# Reading a Cupin's Greasy Face Through Its Binder

Target, a cupin type-2 domain-containing protein from Caproiciproducens faecalis: MEKIYKKMAQENWKDVVVNDRRVGVKIKNFEAEKANLRLQEIEYTGRDSKAHQHIHEQIVITIRGTMDMTIEDRVYHLEPGDFIAIPPDAMHYTRVTDPNGVNNLLIFIPKQDERY

Starting binder, a 66-residue minibinder: MVFEFTDEWIEELKRFLRRRYERKKREAERRGVKSSKYLFLGFNYSDEEVEEFLDELEEILKAMRN

Structure prediction before any mutation:
């Protein structure tokens, strides 16, 4: 069944809103039978994102632009094609380093956090 | 720079995810835990369920190349 694969192209981008304000992040969600994916576009702001943690492991793949991800005490520079796993319960936050923003693909297991 | 989901890159990603599962399985077995499921991305998966996940992920990534 190829219908699942085509829904990603048909989804509209949605702005992420926190406390009634846009935060420079747009997302598309794609739920498949086994995997849950999110396309994410983040504007360049020159600031760190809000630090947080969660019990689910999250895979982040950078597909356009660059960013730095801080996981606990270490900083990782991500370029297109790089992927990184955020361990369970690890505090993490990001800073976009490309003035044209960054696009990421996030991989979740179904029933992962929906707060984004 | 233009990134593409090449077959080689997809295999690298699948290998990365598979190794993470195998590490969790080996860690559990060293502690004497015998199970049919081990942690994969925060949830308990069998060997078969991990491979099904990776197959679906590959199909999705290949579809995104269009």
């Amino acid at each position: 069944m190829e219908k699942i694969y085509k829904k990603m192209a048909q989804e509209n981008w949605k702005d992420v809103v926190v406390n009634d304000r846009r935060v420079g992040v747009k997302i598309k969600n794609f739920e498949a039978e086994k995997a849950n994916l999110r396309l994410q576009e983040i504007e360049y702001t020159g600031r760190d994102s809000k630090a947080h943690q969660h019990i689910h492991e999250q895979i982040v793949i950078t597909i356009r632009g660059t960013m730095d991800m801080t996981i606990e005490d270490r900083v990782y520079h991500l370029e297109p094609g790089d992927f990184i796993a955020i361990p369970p319960d690890a505090m993490h936050y990001t800073r976009v380093t490309d003035p044209n923003g960054v696009n990421n693909l996030l991989i979740f297991i179904p029933k992962q956090d929906e707060r984004y | 720079m233009v990134f593409e989901f090449t077959d080689e890159w997809i295999e690298e990603l699948k290998r990365f995810l598979r190794r993470r599962y195998e590490r969790k399985k080996r860690e559990a077995e060293r502690r004497g835990v015998k199970s049919s499921k081990y942690l994969f991305l925060g949830f308990n998966y069998s060997d078969e369920e991990v491979e099904e996940f990776l197959d679906e992920l590959e199909e999705i990534l290949k579809a995104m190349r269009n």

What does the binder face? Mostly a sheet of strands lined with greasy side chains: the target's Ile59, Ile61, Ile63, Phe83, Ile107 and Ile109, with Phe30, Leu37 and Leu39 further along. Charge sits at the rim, in the target's Glu33, Lys34 and Glu57. Near the start of the target chain, Ile4, Tyr5 and Met8 form a second greasy patch. The binder lays two helices and the loops beside them across all this.

No one has measured binding here; structures and effects alike are computed by a structure prediction model. A mutant predicted to bind better becomes the next parent sequence. Otherwise the parent stays as it is.

## The strand face and the first helix

Would leucine in place of Phe16, alanine in place of Glu52 and leucine in place of Phe53 disrupt binding to the target? Yes, the model predicts a large loss. In the parent sequence, Phe53 on helix 2 lies against the target's Lys34, Ala35, Ile107 and Ile109; Leu53 keeps only Lys34. Ala52 gives up a salt bridge with that same lysine, and Leu16, on helix 1, no longer reaches the target's Ala85. The likely reason is lost greasy surface and lost charge pairing together, and the mutant cannot say which costs more.

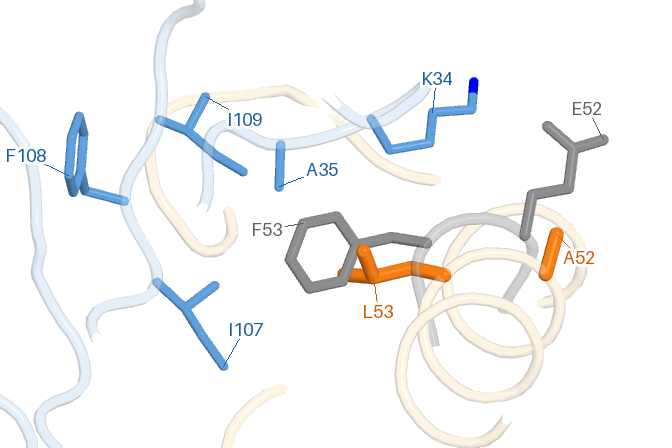
With the old side chains in gray, the new in orange and the target's in blue, leucine in place of Phe53 and alanine in place of Glu52 are shown near the target's Lys34, Ala35, Ile107, Phe108 and Ile109. Each close-up shows one of several predicted models, with close polar atoms joined by dashes; the description keeps to bonds found in a majority of the models.

Do tyrosine in place of Phe3 and isoleucine in place of Leu13 make the binder bind better? No, it is predicted to bind worse. Yet Tyr3, in the opening loop, still touches the target's Ile63, Pro80 and Gly81, and Ile13, on helix 1, still touches Phe83. The whole pose shifts, and the binder's Lys24 and Glu49 even gain salt bridges with the target's Glu57 and Lys34. The contacts do not explain this result.

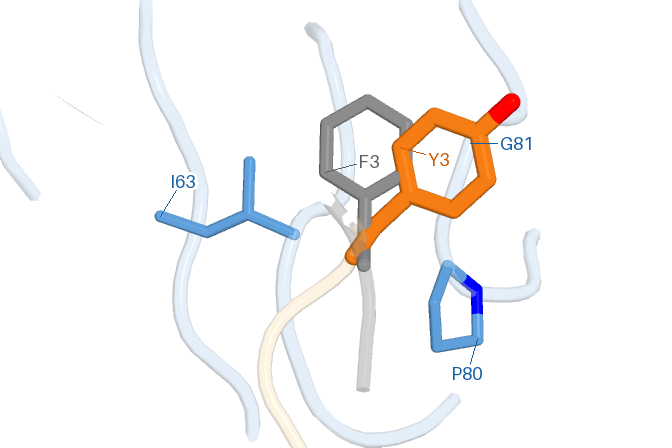
Tyrosine in place of Phe3, beside the target's Ile63, Pro80 and Gly81.

Is the mutant with glutamate in place of Val2 and phenylalanine in place of Leu13 a stronger or weaker binder than the parent sequence? Stronger, by prediction, and both replacements carry forward. Residue 2 touches nothing on the target before or after. Residue 13 changes a good deal: Leu13 meets only the target's Phe83, while Phe13 also reaches Ile59, Ile61 and Ile107. A larger aromatic ring probably covers more of this greasy face, though the two replacements are not tested apart.

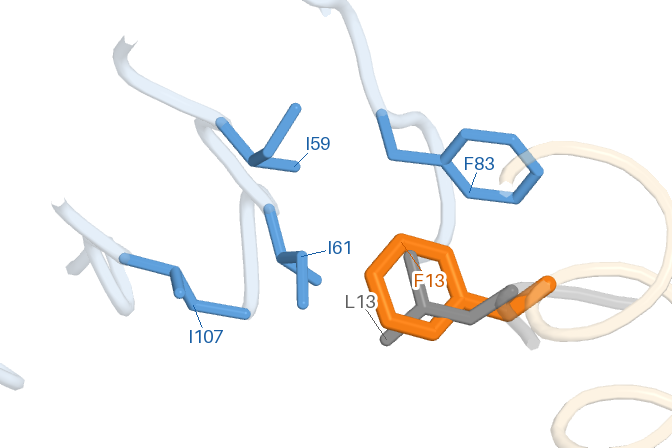
Phenylalanine in place of Leu13, with the target's Ile59, Ile61, Phe83 and Ile107.

Would leucine in place of Phe3, leucine in place of Phe13 and glycine in place of Ala63 tighten or loosen the grip on the target? Loosen it, the model expects. Leu3 keeps its old neighbors. Leu13, however, loses the target's Ile59 and Ile107, and Gly63, on helix 2, hardly meets the target's Tyr5, where Ala63 had rested. Smaller side chains plausibly leave greasy surface uncovered, but the three changes share the blame.

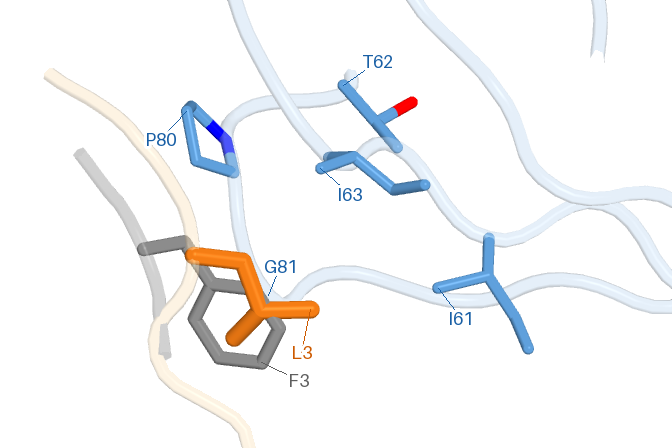
Leucine in place of Phe3, near the target's Ile61, Thr62, Ile63, Pro80 and Gly81.

## The charged rim

Would methionine in place of Glu2, valine in place of Phe13 and isoleucine in place of Glu56 disrupt binding? Yes, severely, according to the prediction. Met2 is as idle as Glu2. Val13 keeps only the target's Phe83. On helix 2, the side chain of Glu56 hydrogen-bonds to the backbone of the target's Glu33 and Lys34; Ile56 cannot, and merely grazes Lys3. The pose shifts too. Losing polar partners at the rim and aromatic bulk at the center may both matter.

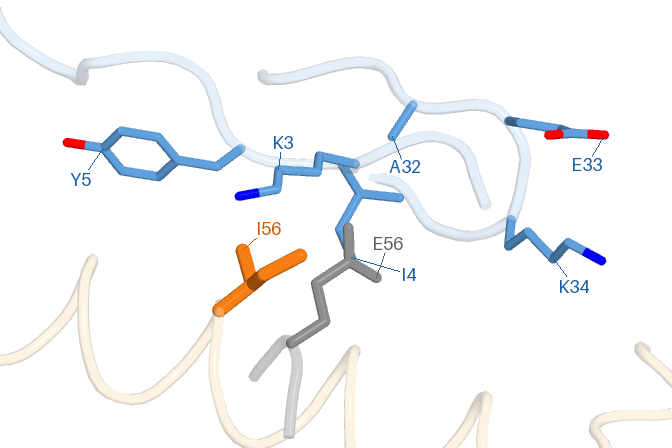
Isoleucine in place of Glu56, with the target's Lys3, Ile4, Tyr5, Ala32, Glu33 and Lys34.

Does arginine in place of Lys24 make the binder grip better? No, predicted binding stays about the same, and Lys24 remains. Near the end of helix 1, either residue forms a salt bridge with the target's Glu57. Both carry a positive charge, which is probably why the swap is so quiet. Some loop contacts from the binder's Leu41 and Phe43 disappear, with no visible penalty.

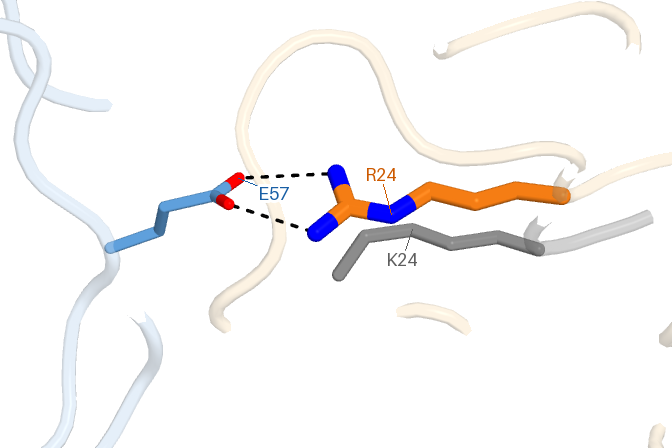
Arginine in place of Lys24, facing the target's Glu57.

Is the mutant with arginine in place of Phe43 stronger or weaker than the parent sequence? Neither; the two are predicted to be about on par, and Phe43 stays. This loop residue trades one chemistry for another. Phe43 rests on the target's Ile109 and Pro110, whereas Arg43 forms a salt bridge with Glu31 and hydrogen bonds with Asn36 and the backbone of Lys34. The polar gains seem to offset the greasy losses.

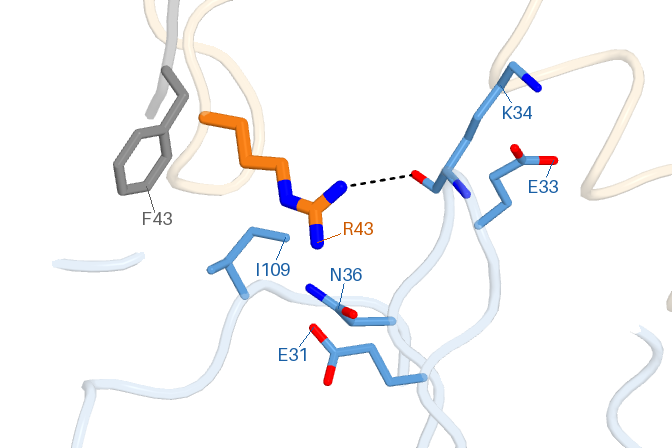
Arginine in place of Phe43, with the target's Glu31, Glu33, Lys34, Asn36 and Ile109.

## The aromatic positions on both helices

Would asparagine in place of Trp9 tighten or loosen the grip? Loosen it, and by a large predicted margin. Trp9, early in helix 1, covers the target's Ile61, Gly81 and Phe83, and its side chain hydrogen-bonds to the backbone of Gly81. Asn9 has no steady contact at all. The binder's Phe3 and Phe5 pick up the target's Ile61, but not enough to compensate. A small polar side chain is probably a poor stand-in for a broad aromatic one here, and this replacement stands alone, so the loss belongs to it.

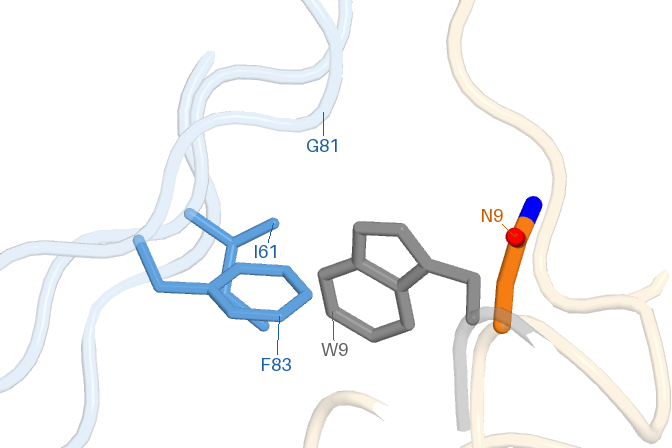
Asparagine in place of Trp9, with the target's Ile61, Gly81 and Phe83.

Would phenylalanine in place of Leu61 disrupt binding? No, it is predicted to enhance it, and Phe61 joins the parent sequence. Leu61, on helix 2, only brushes the target's Leu105. Phe61 settles against both Leu105 and Ile61 of the target. The extra aromatic surface likely helps, even as the binder's Phe43 lets go of the target's Ile109 and Pro110.

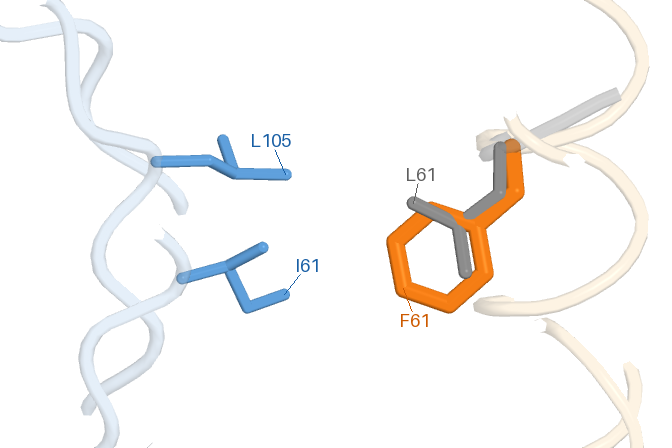
Phenylalanine in place of Leu61, with the target's Ile61 and Leu105.

Do isoleucine in place of Trp9, tyrosine in place of Leu41 and asparagine in place of Met64 make the binder bind better? No, the prediction is far worse. Before the change, Trp9 covers the target's Ile61 and Phe83, Leu41 touches Glu57 and Ile59, and Met64 meets Met8. Afterward, the model cannot place any of the three new side chains with confidence, so their contacts can't be read. Losing the tryptophan may weigh heavily, but the trio does not prove it.

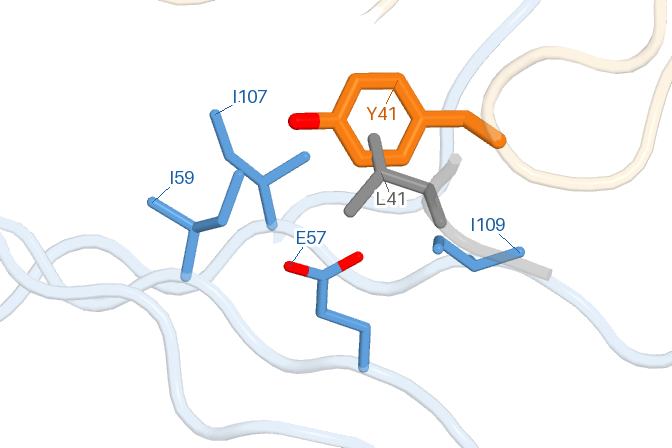
Tyrosine in place of Leu41, with the target's Glu57, Ile59, Ile107 and Ile109.

Is the mutant with tyrosine in place of Phe61 stronger or weaker than the parent sequence? Weaker, by a wide predicted margin. Tyrosine is phenylalanine plus one hydroxyl, yet Tyr61 holds neither the target's Ile61 nor its Leu105. The added polar group is probably unwelcome in such greasy company.

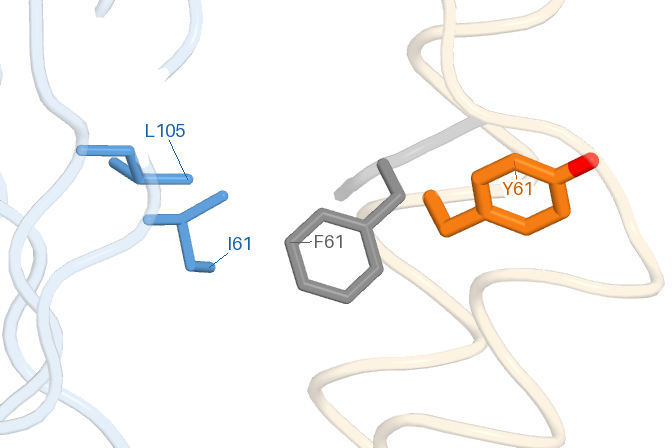
Tyrosine in place of Phe61, with the target's Ile61 and Leu105.

## The outer edge and the central loop

Would glutamine in place of Glu59 tighten or loosen the grip? Neither, likely; predicted binding barely moves, and Glu59 is kept. On helix 2, Glu59 touches the target's Met1, and Gln59 loses that contact. This edge contact appears to contribute little.

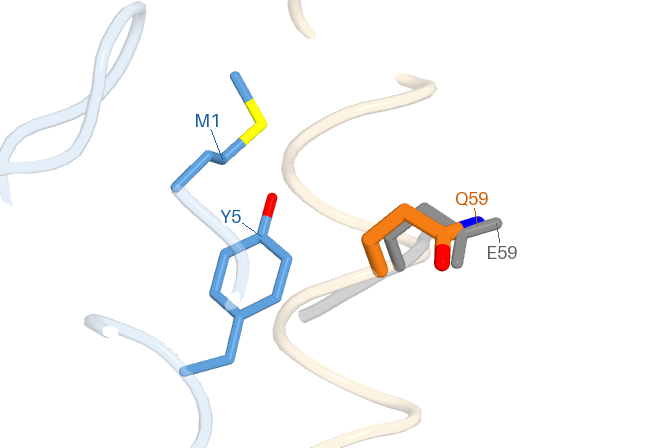
Glutamine in place of Glu59, with the target's Met1 and Tyr5.

Would tryptophan in place of Leu17 disrupt binding? Yes, binding is predicted to weaken. Trp17, on helix 1, keeps the target's Ile59 and adds Ile109, so its own contacts look richer. Meanwhile the binder's Phe13 loses the target's Ile107. Perhaps the added bulk disturbs its neighbors more than it helps.

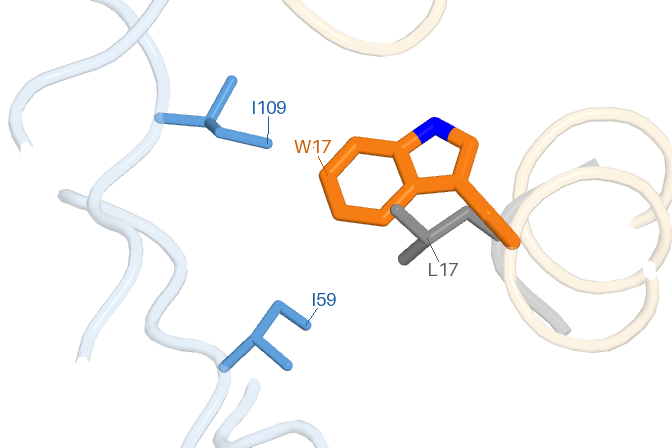
Tryptophan in place of Leu17, with the target's Ile59 and Ile109.

Do serine in place of Leu41, aspartate in place of Glu59 and isoleucine in place of Met64 improve the binder? No, it is expected to bind worse. Leu41, in the loop between the helices, touches the target's Glu57 and Ile59 and makes a backbone hydrogen bond to Glu57; Ser41 loses all of that. Asp59 drops the target's Met1, while Ile64 still meets Met8. Small, polar serine is a plausible weak point, though not an isolated one.

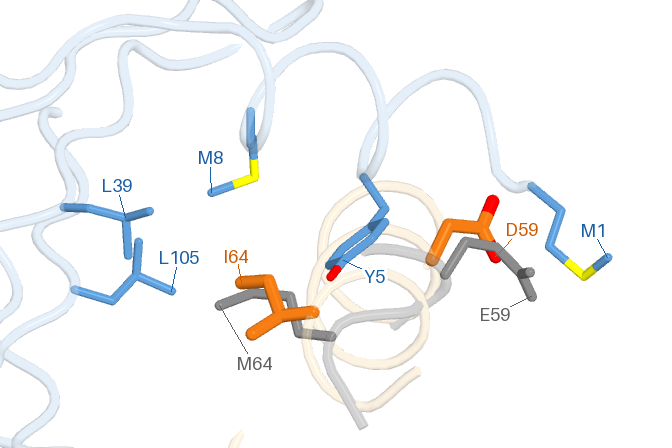
Isoleucine in place of Met64 and aspartate in place of Glu59, with the target's Met1, Tyr5, Met8, Leu39 and Leu105.

## The target's first helix and its surroundings

Is the mutant with asparagine in place of Ser36, proline in place of Phe43 and leucine in place of Ile60 stronger or weaker than the parent sequence? Stronger, the model predicts, and all three replacements carry forward. Asn36 and Pro43 make no steady contact with the target. On helix 2, Ile60 rests on the target's Leu37, whereas Leu60 finds Ile4, Tyr5, Met8 and Phe30. Nearby in the loop, the backbones of Tyr38 and Phe40 gain hydrogen bonds to the target's Glu57. Leu60's wider greasy contact probably helps, but the loop changes may too.

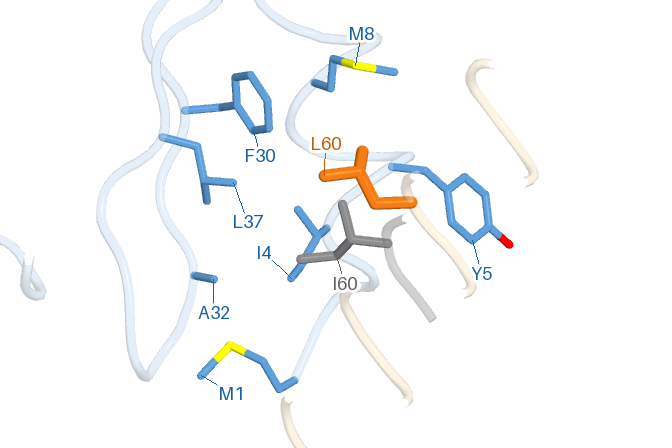
Leucine in place of Ile60, with the target's Met1, Ile4, Tyr5, Met8, Phe30, Ala32 and Leu37.

Would arginine in place of Trp9, aspartate in place of Phe53 and phenylalanine in place of Leu60 tighten or loosen the grip? Loosen it, with a large predicted loss. Arg9 only skims the target's Gly81, and Asp53 only skims Lys34. Phe60 drops the target's Ile4 and Tyr5 but adds Leu37 and Leu105. Charged side chains probably serve poorly where two aromatics lay, while Phe60's own share stays unknown.

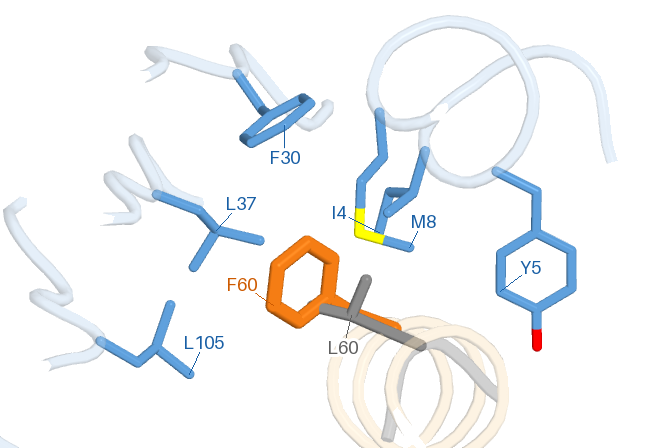
Phenylalanine in place of Leu60, with the target's Ile4, Tyr5, Met8, Phe30, Leu37 and Leu105.

Would lysine in place of Glu12 and arginine in place of Glu59 disrupt binding? Yes, the prediction is a weaker binder. Lys12, on helix 1, still lies against the target's Phe83. In this parent sequence Glu59 has a salt bridge with the target's Lys3, and Arg59 loses it. Placing positive near positive is a likely cost, though Lys12 may contribute.

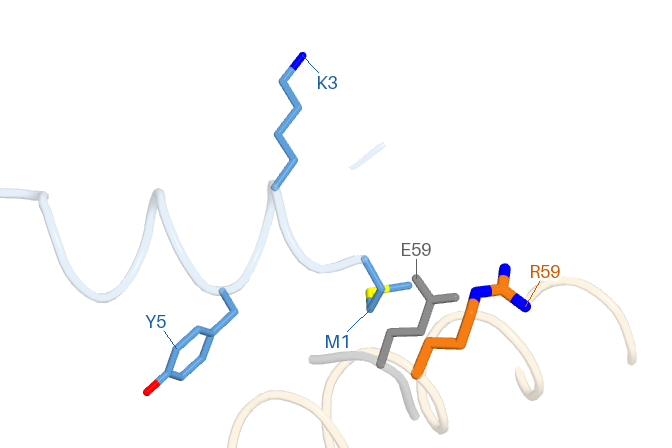
Arginine in place of Glu59, with the target's Met1, Lys3 and Tyr5.

Do methionine in place of Leu39 and phenylalanine in place of Glu59 make the binder bind better? No, it is predicted to bind worse. Met39, in the loop, loses the target's Pro88. Phe59 swaps the salt bridge with Lys3 for contacts with Met1 and Glu2. Greasy contact at this edge apparently fails to repay the lost charge pairing, unless Met39 is the real culprit.

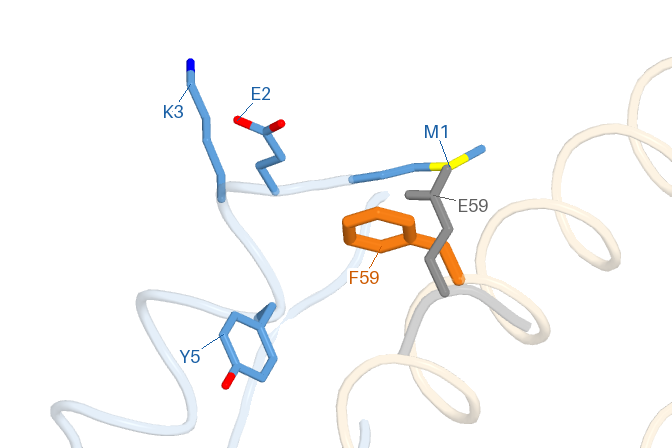
Phenylalanine in place of Glu59, with the target's Met1, Glu2, Lys3 and Tyr5.

## What this target wants from a binder

The overall best is therefore the parent sequence that came through the last questions, with Glu2, Phe13, Asn36, Pro43, Leu60 and Phe61. It is predicted to bind far better than the starting design.

Final binder: MEFEFTDEWIEEFKRFLRRRYERKKREAERRGVKSNKYLFLGPNYSDEEVEEFLDELEELFKAMRN

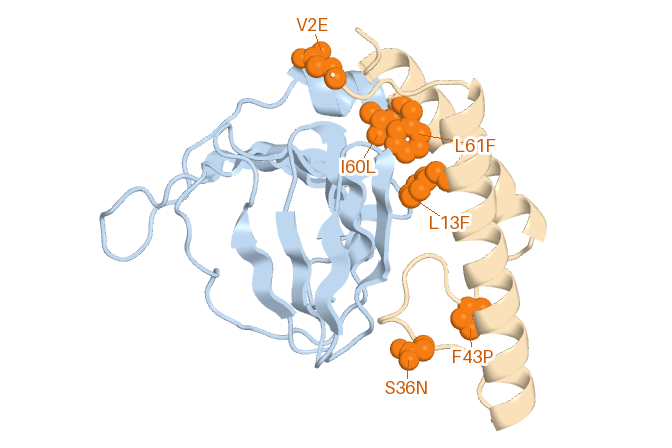
The whole final complex, with the target in pale blue, the binder in pale orange and the side chains that differ from the start as orange spheres.

So what do the predictions favor? Above all, broad greasy side chains against the strand face. Trp9 is the clearest case, since asparagine alone costs a great deal. Phe61 is nearly as clear: it beats leucine, and tyrosine fails badly. Phenylalanine also looks best at 13 and 53, but there every alternative arrived with other changes. Leu60 seems to suit the patch around the target's Ile4, Tyr5 and Met8, with the same caution.

Size alone is not the goal, for tryptophan at 17 is predicted to hurt. At the rim, charge should answer charge: lysine or arginine at 24 serves equally well against the target's Glu57. An acid at 59 makes sense once it pairs with the target's Lys3, although glutamine is harmless in an earlier parent sequence. Glu56, with its hydrogen bonds to the target's backbone, also looks worth keeping, though it was never tested alone. Position 43 is forgiving.

What is best avoided? Polar or charged groups where the strand face wants aromatics, and positive charge beside the target's Lys3.